The target was the YafQ toxin protein from Burkholderiaceae.

Target sequence: MTVVWLPRAVEQLLSIVDYISEDSPSAAIELARTIRAKADTLSAYPNRYRLGRVTGTRELVVRPNYIVVYRVAGEQVEILRVRHARKRDV

Starting nanobody, numbered sequentially along the chain: EVQLVESGGGLVQAGGSLRLSCAASGFTFSIETMGWYRQAPGKQRVVVASINTDGEADYPDSVKGRFTISRDNAKNTVYLQMNSLKPEDTAVYYCAKFELFYGPKRHWGQGTQVTVSS

The predicted pose of the binder on its target:
């Protein structure tokens, strides 16, 4: 299985990084690395995490504040969104 | 060094069309997610299209159905076809390369002005 990042998810991750970097560039980089590393594990464990709010999706919580929304589509795990847990989707 | 050079901007009447091009160099184009952003005077730069390596595209509602992003990996070029242009689309348009792996950020071109008159 391969992990594919959809364009919205990439843009959302970069926007989170931009926001945190205003206060701490090193914390922003570390968060991005953590999110990517956990998303990469989905190639081995695509069905491990809870069902998402949208039918057909699942949610991987990274720290208590960030959610990776993904789905399994054939031979691929598609990363659909990266969002803050207490905000609407962007 | 990443270089992105936009072209194709100009003055066009409302309802018209323009096609922007972005020539990319200094990185492996075919494996990178690319995007188009715009910035109107006094406003923040906002995404209007993005495309991943598989050719999947994403658009905000404000331009969906009117704008189309595409890529030509043989020419290291990303395009933005803009149809049914409105005065609200007036902005400087920027090509972006998304860097996800080595220090997440966006790399920007110099921008091309698009002006849509009534």
């Amino acid at each position: 299985m391969t992990v594919v990042w959809l364009p919205r998810a990439v843009e959302q991750l970069l926007s989170i990084v931009d926001y945190i970097s205003e206060d701490s560039p090193s914390a922003a980089i570390e968060l991005a690395r953590t999110i990517r590393a956990k998303a990469d594990t989905l190639s081995a464990y695509p069905n491990r995490y809870r069902l998402g709010r949208v039918t057909g999706t699942r949610e991987l919580v990274v720290r208590p504040n960030y959610i990776v929304v993904y789905r399994v589509a054939g031979e691929q795990v598609e990363i659909l969104r990266v969002r803050h847990a207490r905000k609407r989707d962007v | 060094e990443v270089q992105l050079v936009e072209s194709g901007g100009g003055l066009v009447q409302a309802g018209g069309s323009l096609r922007l091009s972005c020539a990319a160099s200094g990185f492996t184009f075919s494996i990178e997610t690319m995007g188009w952003y715009r910035q109107a005077p006094g406003k923040q730069r906002v995404v209007v299209a993005s495309i991943n390596t598989d050719g999947e595209a994403d658009y905000p509602d404000s331009v969906k159905g009117r704008f189309t992003i595409s890529r030509d990996n043989a020419k290291n070029t990303v395009y933005l076809q803009m149809n049914s242009l409105k005065p609200e689309d007036t902005a400087v348009y920027y090509c972006a390369k998304f860097e996800l792996f080595y220090g997440p950020k966006r790399h920007w071109g110099q921008g091309t002005q698009v002006t849509v008159s009534s």

All structures and binding outcomes below were computed, and none was measured experimentally.

## Mutant 1: R106I

The R106I mutation in the binder's CDR3 sharply decreased predicted affinity, and the starting design remained the running best. Arg106 had formed salt bridges with target Glu11 and Asp18, hydrogen-bonded to Ser15 and rested against Leu14, all along one helix. The mutant could not be placed reliably on the target, probably because the short, uncharged isoleucine could not replace these polar interactions.

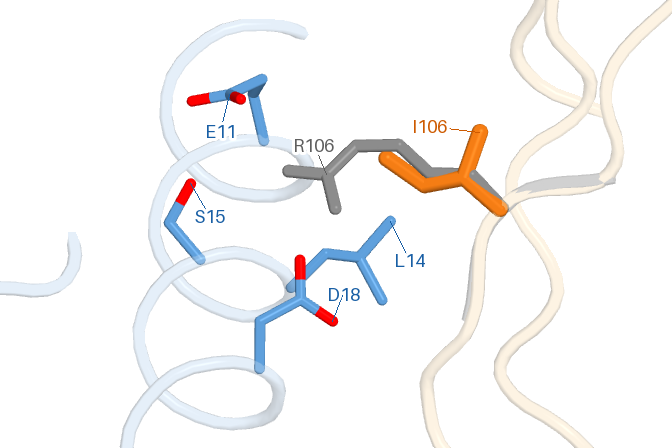
R106I laid onto the earlier design's pose, with the old side chain gray, the new one orange and target Glu11, Leu14, Ser15 and Asp18 blue. The close-ups each come from a single predicted structure, whose polar contacts are dashed; some don't hold up in repeat predictions, and the text doesn't count them.

## Mutant 2: F98V

Predicted affinity decreased with F98V in CDR3, and the mutation was dropped. Binder Phe98 had lain against target Val10, Glu11 and Leu14, whereas valine reached only Val10 and Leu14. Binder Tyr37 gained packing against target Glu11, but binder Leu100 lost contact with Arg36, and binder Arg106 lost its hydrogen bond to Ser15. Valine may have been too short to fill the space beside the helix.

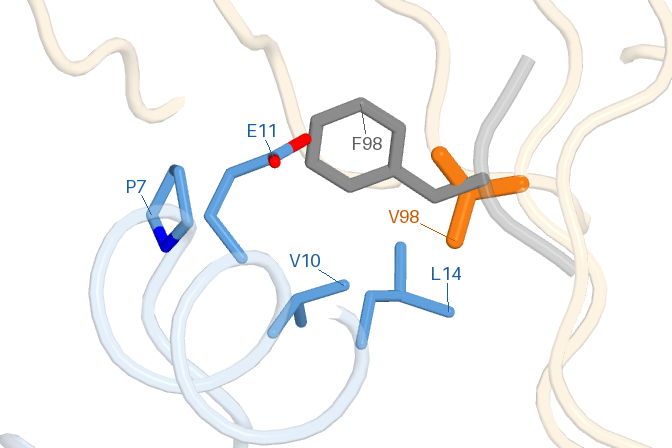
F98V with target Pro7, Val10, Glu11 and Leu14.

## Mutant 3: F98L

At the same position, F98L increased predicted affinity, and this mutant became the running best. Leucine preserved the contacts with target Val10, Glu11 and Leu14, although binder Leu100 again parted from target Arg36. An aromatic ring thus appeared unnecessary. Leucine may have offered more reach than valine and an easier fit than phenylalanine, but the contacts alone did not explain the gain.

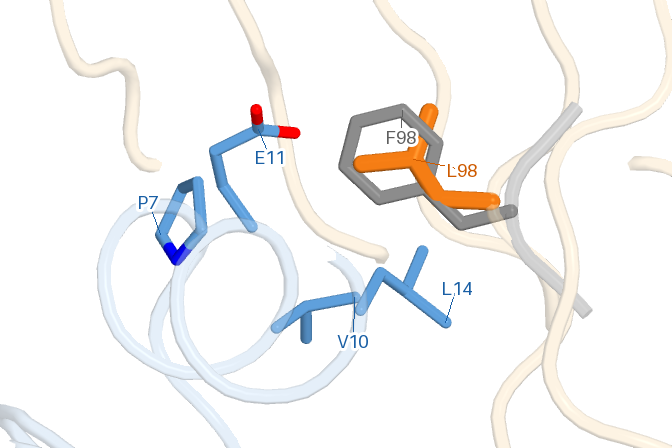
F98L with target Pro7, Val10, Glu11 and Leu14.

## Mutant 4: D58Q

In CDR2, D58Q decreased predicted affinity and was not retained. Like aspartate, glutamine sat against target Pro7 and Arg8, but the salt bridge to Arg8 gave way to a hydrogen bond with that residue's backbone. A close approach between the positive charges of binder Lys64 and target Arg8 also disappeared. Neither change seemed to make up for the lost charge pair.

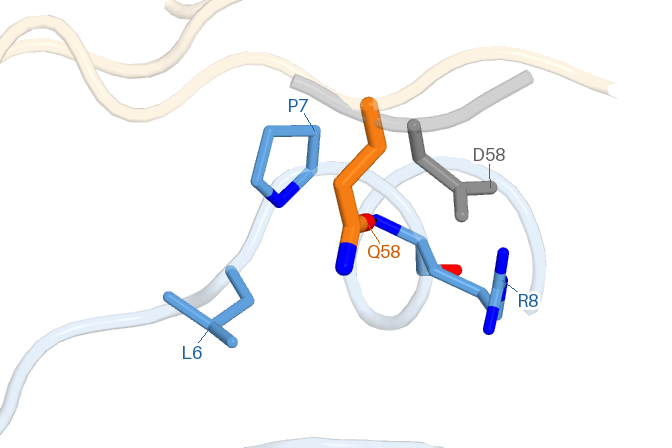
D58Q beside target Leu6, Pro7 and Arg8.

## Mutant 5: R106I

Introduced into the design carrying Leu98, R106I caused a large decrease in predicted affinity and was rejected. This time the modelled complex showed isoleucine still touching target Leu14, without the salt bridges to Glu11 and Asp18 or the hydrogen bond to Ser15. Binder Leu100 regained contact with target Arg36, while Thr33 in CDR1 lost contact with target Val10. Nonpolar contact alone was apparently insufficient at position 106.

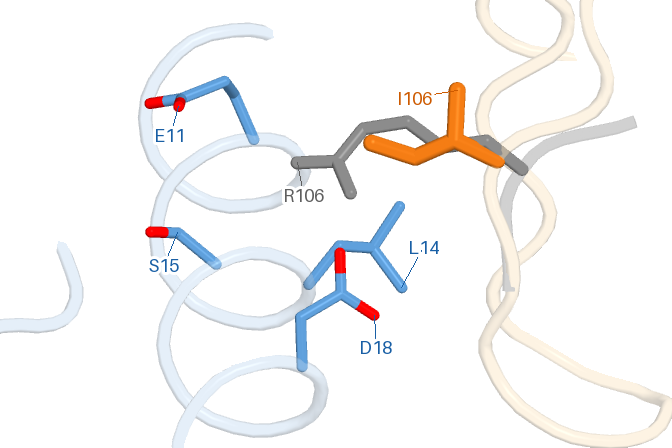
R106I with target Glu11, Leu14, Ser15 and Asp18.

## Mutant 6: E99M

Predicted affinity decreased steeply with the CDR3 mutation E99M, leaving the running best unchanged. Binder Glu99 had only grazed target Leu14, and the methionine mutant yielded no dependable binding geometry. Direct contacts did not account for so large an effect. The glutamate may instead have supported the shape or charge balance of the loop.

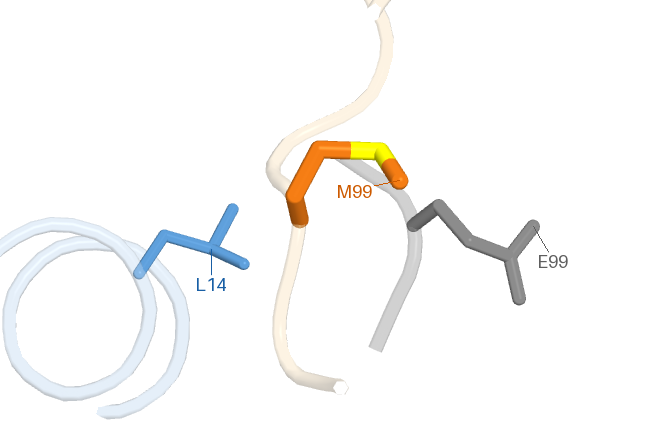
E99M laid onto the earlier design's pose, near target Leu14.

## Mutant 7: Y102R

Y102R, in the middle of CDR3, left predicted affinity about the same and was not carried forward. Binder Tyr102 had made marginal contact with target Arg36, and the new arginine found no consistent partner. Tolerance of a switch from aromatic to positively charged suggested that this side chain contributed little to the interface.

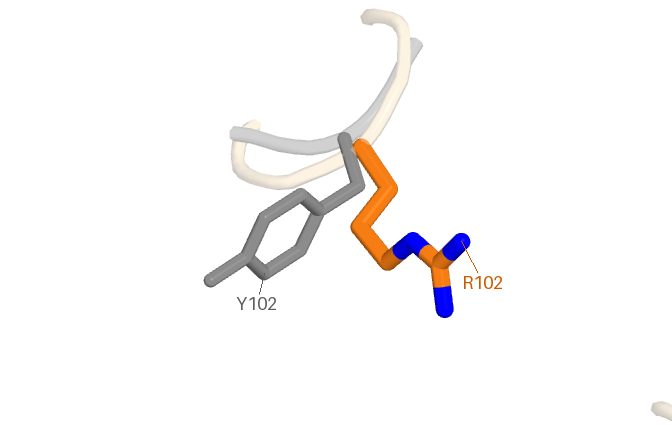
Y102R, with no target residue close enough to be drawn.

## Mutant 8: K105I

A large decrease in predicted affinity followed K105I in CDR3, and the mutation was discarded. Binder Lys105 had merely brushed target Leu14, yet with isoleucine the complex could not be modelled with confidence. As with Glu99, the contacts left the result unexplained. A β-branched, hydrophobic residue might have altered how the loop presented neighbouring Arg106.

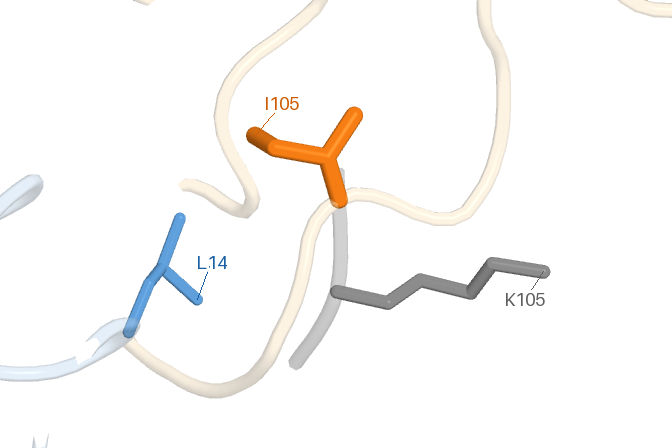
K105I superposed on the earlier design's pose, near target Leu14.

## Mutant 9: P104F

Predicted affinity increased with P104F in CDR3, which joined F98L in the running best. In the preceding design, binder Pro104 had leaned only on target Val17. Phenylalanine kept that contact and extended to Leu13, Ile29, Ala32, Arg33 and Arg36, spanning two helical segments of the target. The ring probably suited this patch because it could cover both the aliphatic residues and the hydrocarbon portions of the arginines.

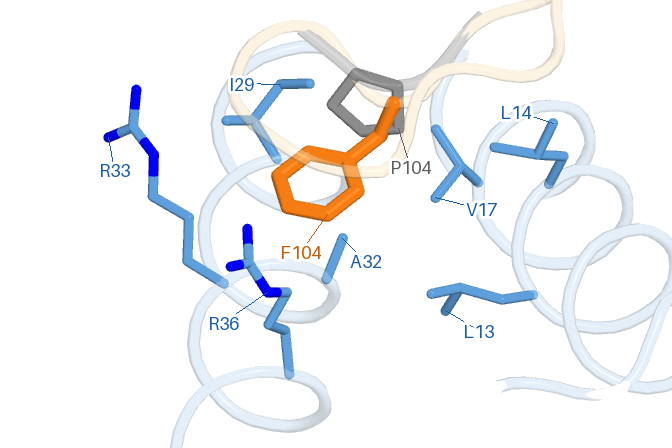
P104F among target Leu13, Leu14, Val17, Ile29, Ala32, Arg33 and Arg36.

## Mutant 10: L100V

The CDR3 mutation L100V had no clear effect on predicted affinity, so leucine stayed. Valine maintained the contacts with target Val10, Leu13 and Leu14, along with the hydrogen bond from its own backbone to target Arg36. It no longer reached target Trp5, and binder Phe104 lost its contact with Arg36. A smaller aliphatic residue seemed adequate while the central hydrophobic patch remained covered.

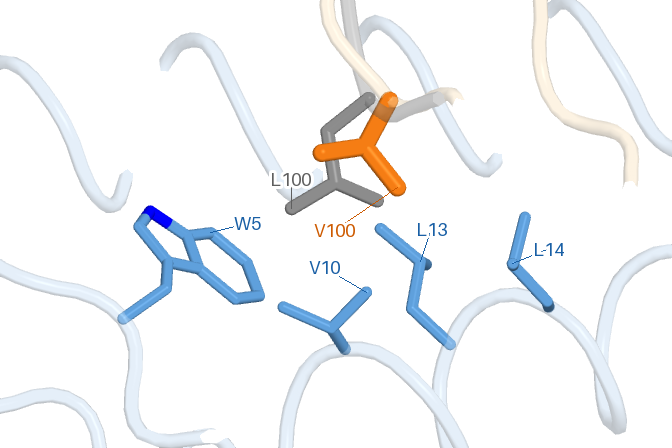
L100V with target Trp5, Val10, Leu13 and Leu14.

## Mutant 11: F101D

Predicted affinity was essentially unchanged by F101D at the next CDR3 position, and the running best stood. Binder Phe101 had rested against target Arg36. Aspartate scarcely reached that residue and formed no salt bridge despite its complementary charge. Framework residue Tyr37 also lost its packing against target Glu11. The ring's contact with Arg36 therefore appeared dispensable.

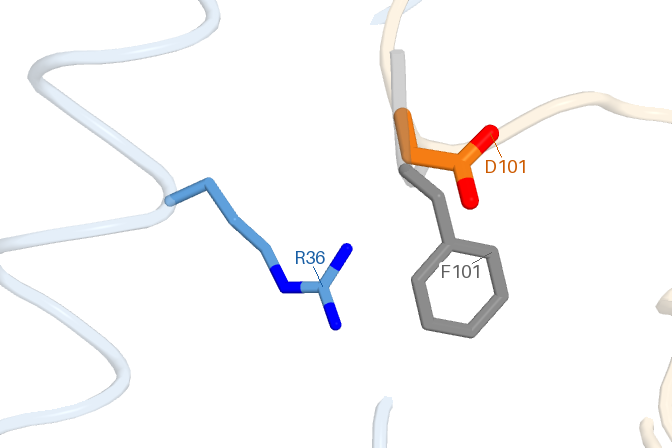
F101D beside target Arg36.

## Mutant 12: R106I

In the design carrying Leu98 and Phe104, R106I greatly decreased predicted affinity and was set aside. The mutation removed the side chain that engaged target Glu11, Leu14, Ser15 and Asp18, and no reliable arrangement of the complex emerged. The broader hydrophobic contact at binder position 104 did not seem able to stand in for the arginine's charge pairing.

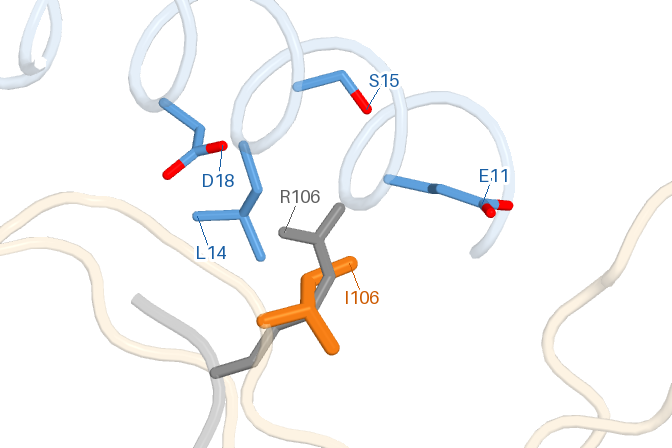
R106I laid onto the earlier design's pose, with target Glu11, Leu14, Ser15 and Asp18.

## Mutant 13: D54S

With D54S in CDR2, predicted affinity held roughly steady, and the mutation was not adopted. Binder Asp54 had hydrogen-bonded to Gln76 on a target strand. Serine gave up that bond and made only glancing contact with target Val4. The bond was probably worth little, as is common for polar contacts that water can readily replace.

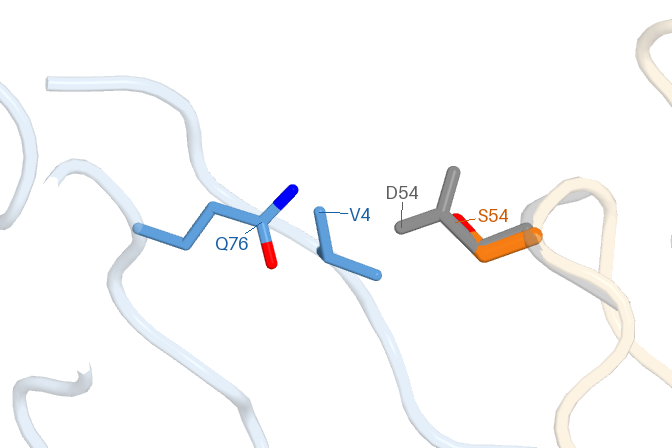
D54S with target Val4 and Gln76.

## Mutant 14: F104I

F104I in CDR3 decreased predicted affinity, so the running best kept Phe104. Isoleucine still met target Leu13, Ala32 and Arg33 but lost Val17, Ile29 and Arg36. Together with the result for proline, this suggested that hydrophobic character was not enough and that the patch favored a broad side chain able to span it.

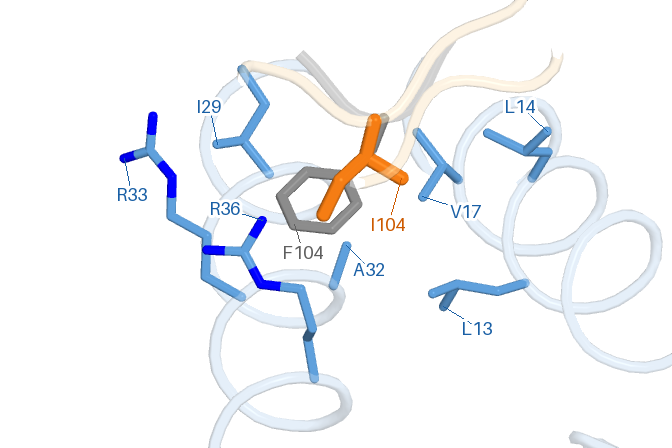
F104I among target Leu13, Leu14, Val17, Ile29, Ala32, Arg33 and Arg36.

## Mutant 15: R106Q

The CDR3 mutation R106Q produced a large decrease in predicted affinity and was not kept. The mutant's position on the target was too uncertain to assign contacts. Glutamine can form hydrogen bonds, but it is shorter than arginine and cannot make salt bridges with target Glu11 and Asp18. Since glutamine and isoleucine both fared poorly, positive charge, reach or both were the likely requirement.

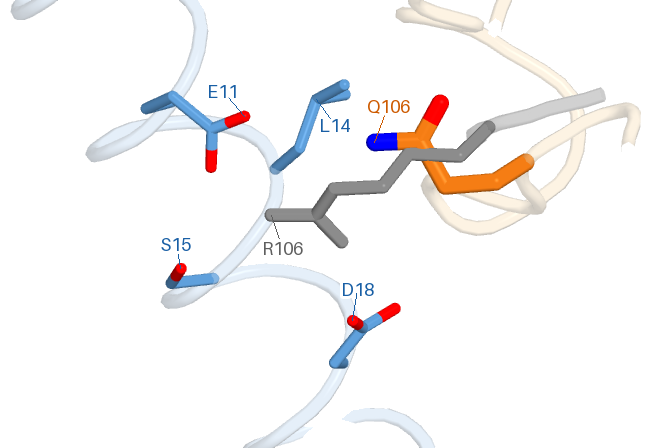
R106Q superposed on the earlier design's pose, with target Glu11, Leu14, Ser15 and Asp18.

## Mutant 16: S50F

Predicted affinity decreased sharply with S50F in CDR2, and serine was retained. Binder Ser50 had made only faint contact with target Pro7, whereas phenylalanine pressed against Pro7, Arg8 and Glu11. Around it, binder Val47 lost contact with target Glu11, binder Asn52 lost its hydrogen bond to the backbone of target Trp5, and binder Asp58 lost its packing against target Arg8. The ring probably acted as a wedge, gaining contacts at the expense of its neighbours.

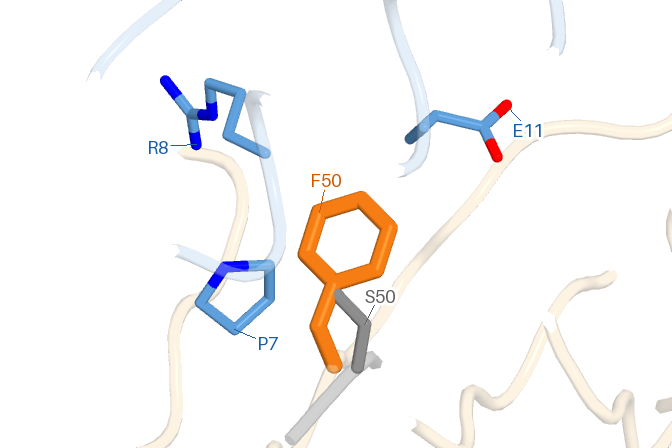
S50F with target Pro7, Arg8 and Glu11.

## Final design

The best design overall carried F98L and P104F. Its predicted affinity was far higher than that of the starting design, and its interface was modelled with moderate confidence.

Final sequence: EVQLVESGGGLVQAGGSLRLSCAASGFTFSIETMGWYRQAPGKQRVVVASINTDGEADYPDSVKGRFTISRDNAKNTVYLQMNSLKPEDTAVYYCAKLELFYGFKRHWGQGTQVTVSS

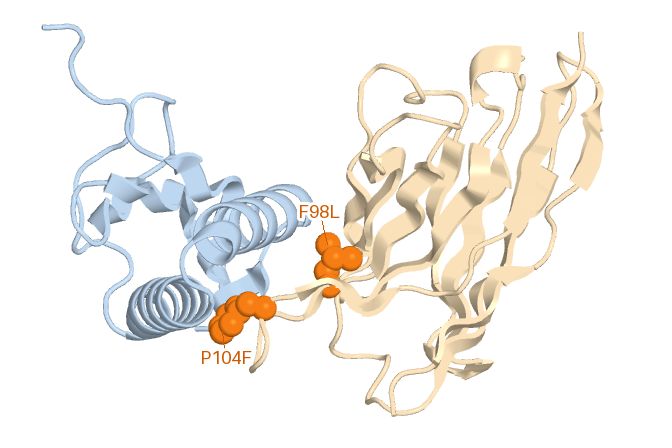
The whole final complex, with the target pale blue, the binder pale orange and the side chains changed by F98L and P104F as orange spheres.

## What the predictions favored

The predictions favored a binder that covered the target's hydrophobic helical surface and paired with the charges beside it. In CDR3, this meant leucine at 98 against target Val10 and Leu14, leucine or valine at 100 over Val10, Leu13 and Leu14, and a broad ring at 104 reaching from Leu13 and Val17 to Ile29 and Ala32. Charge pairing called for binder Arg106 opposite target Glu11 and Asp18 and, less stringently, binder Asp58 opposite target Arg8. Binder Thr33, Tyr37, Val47 and Asn52 added contacts but were not varied, while positions 54, 101 and 102 each tolerated the one substitution tried.

The changes to avoid, according to the predictions, were neutral replacements for binder Arg106 or Asp58, valine at 98, a smaller side chain at 104 and a bulky one at 50. Hydrophobic replacements for binder Glu99 and Lys105 were also strongly disfavored, even though those residues made little direct contact with the target.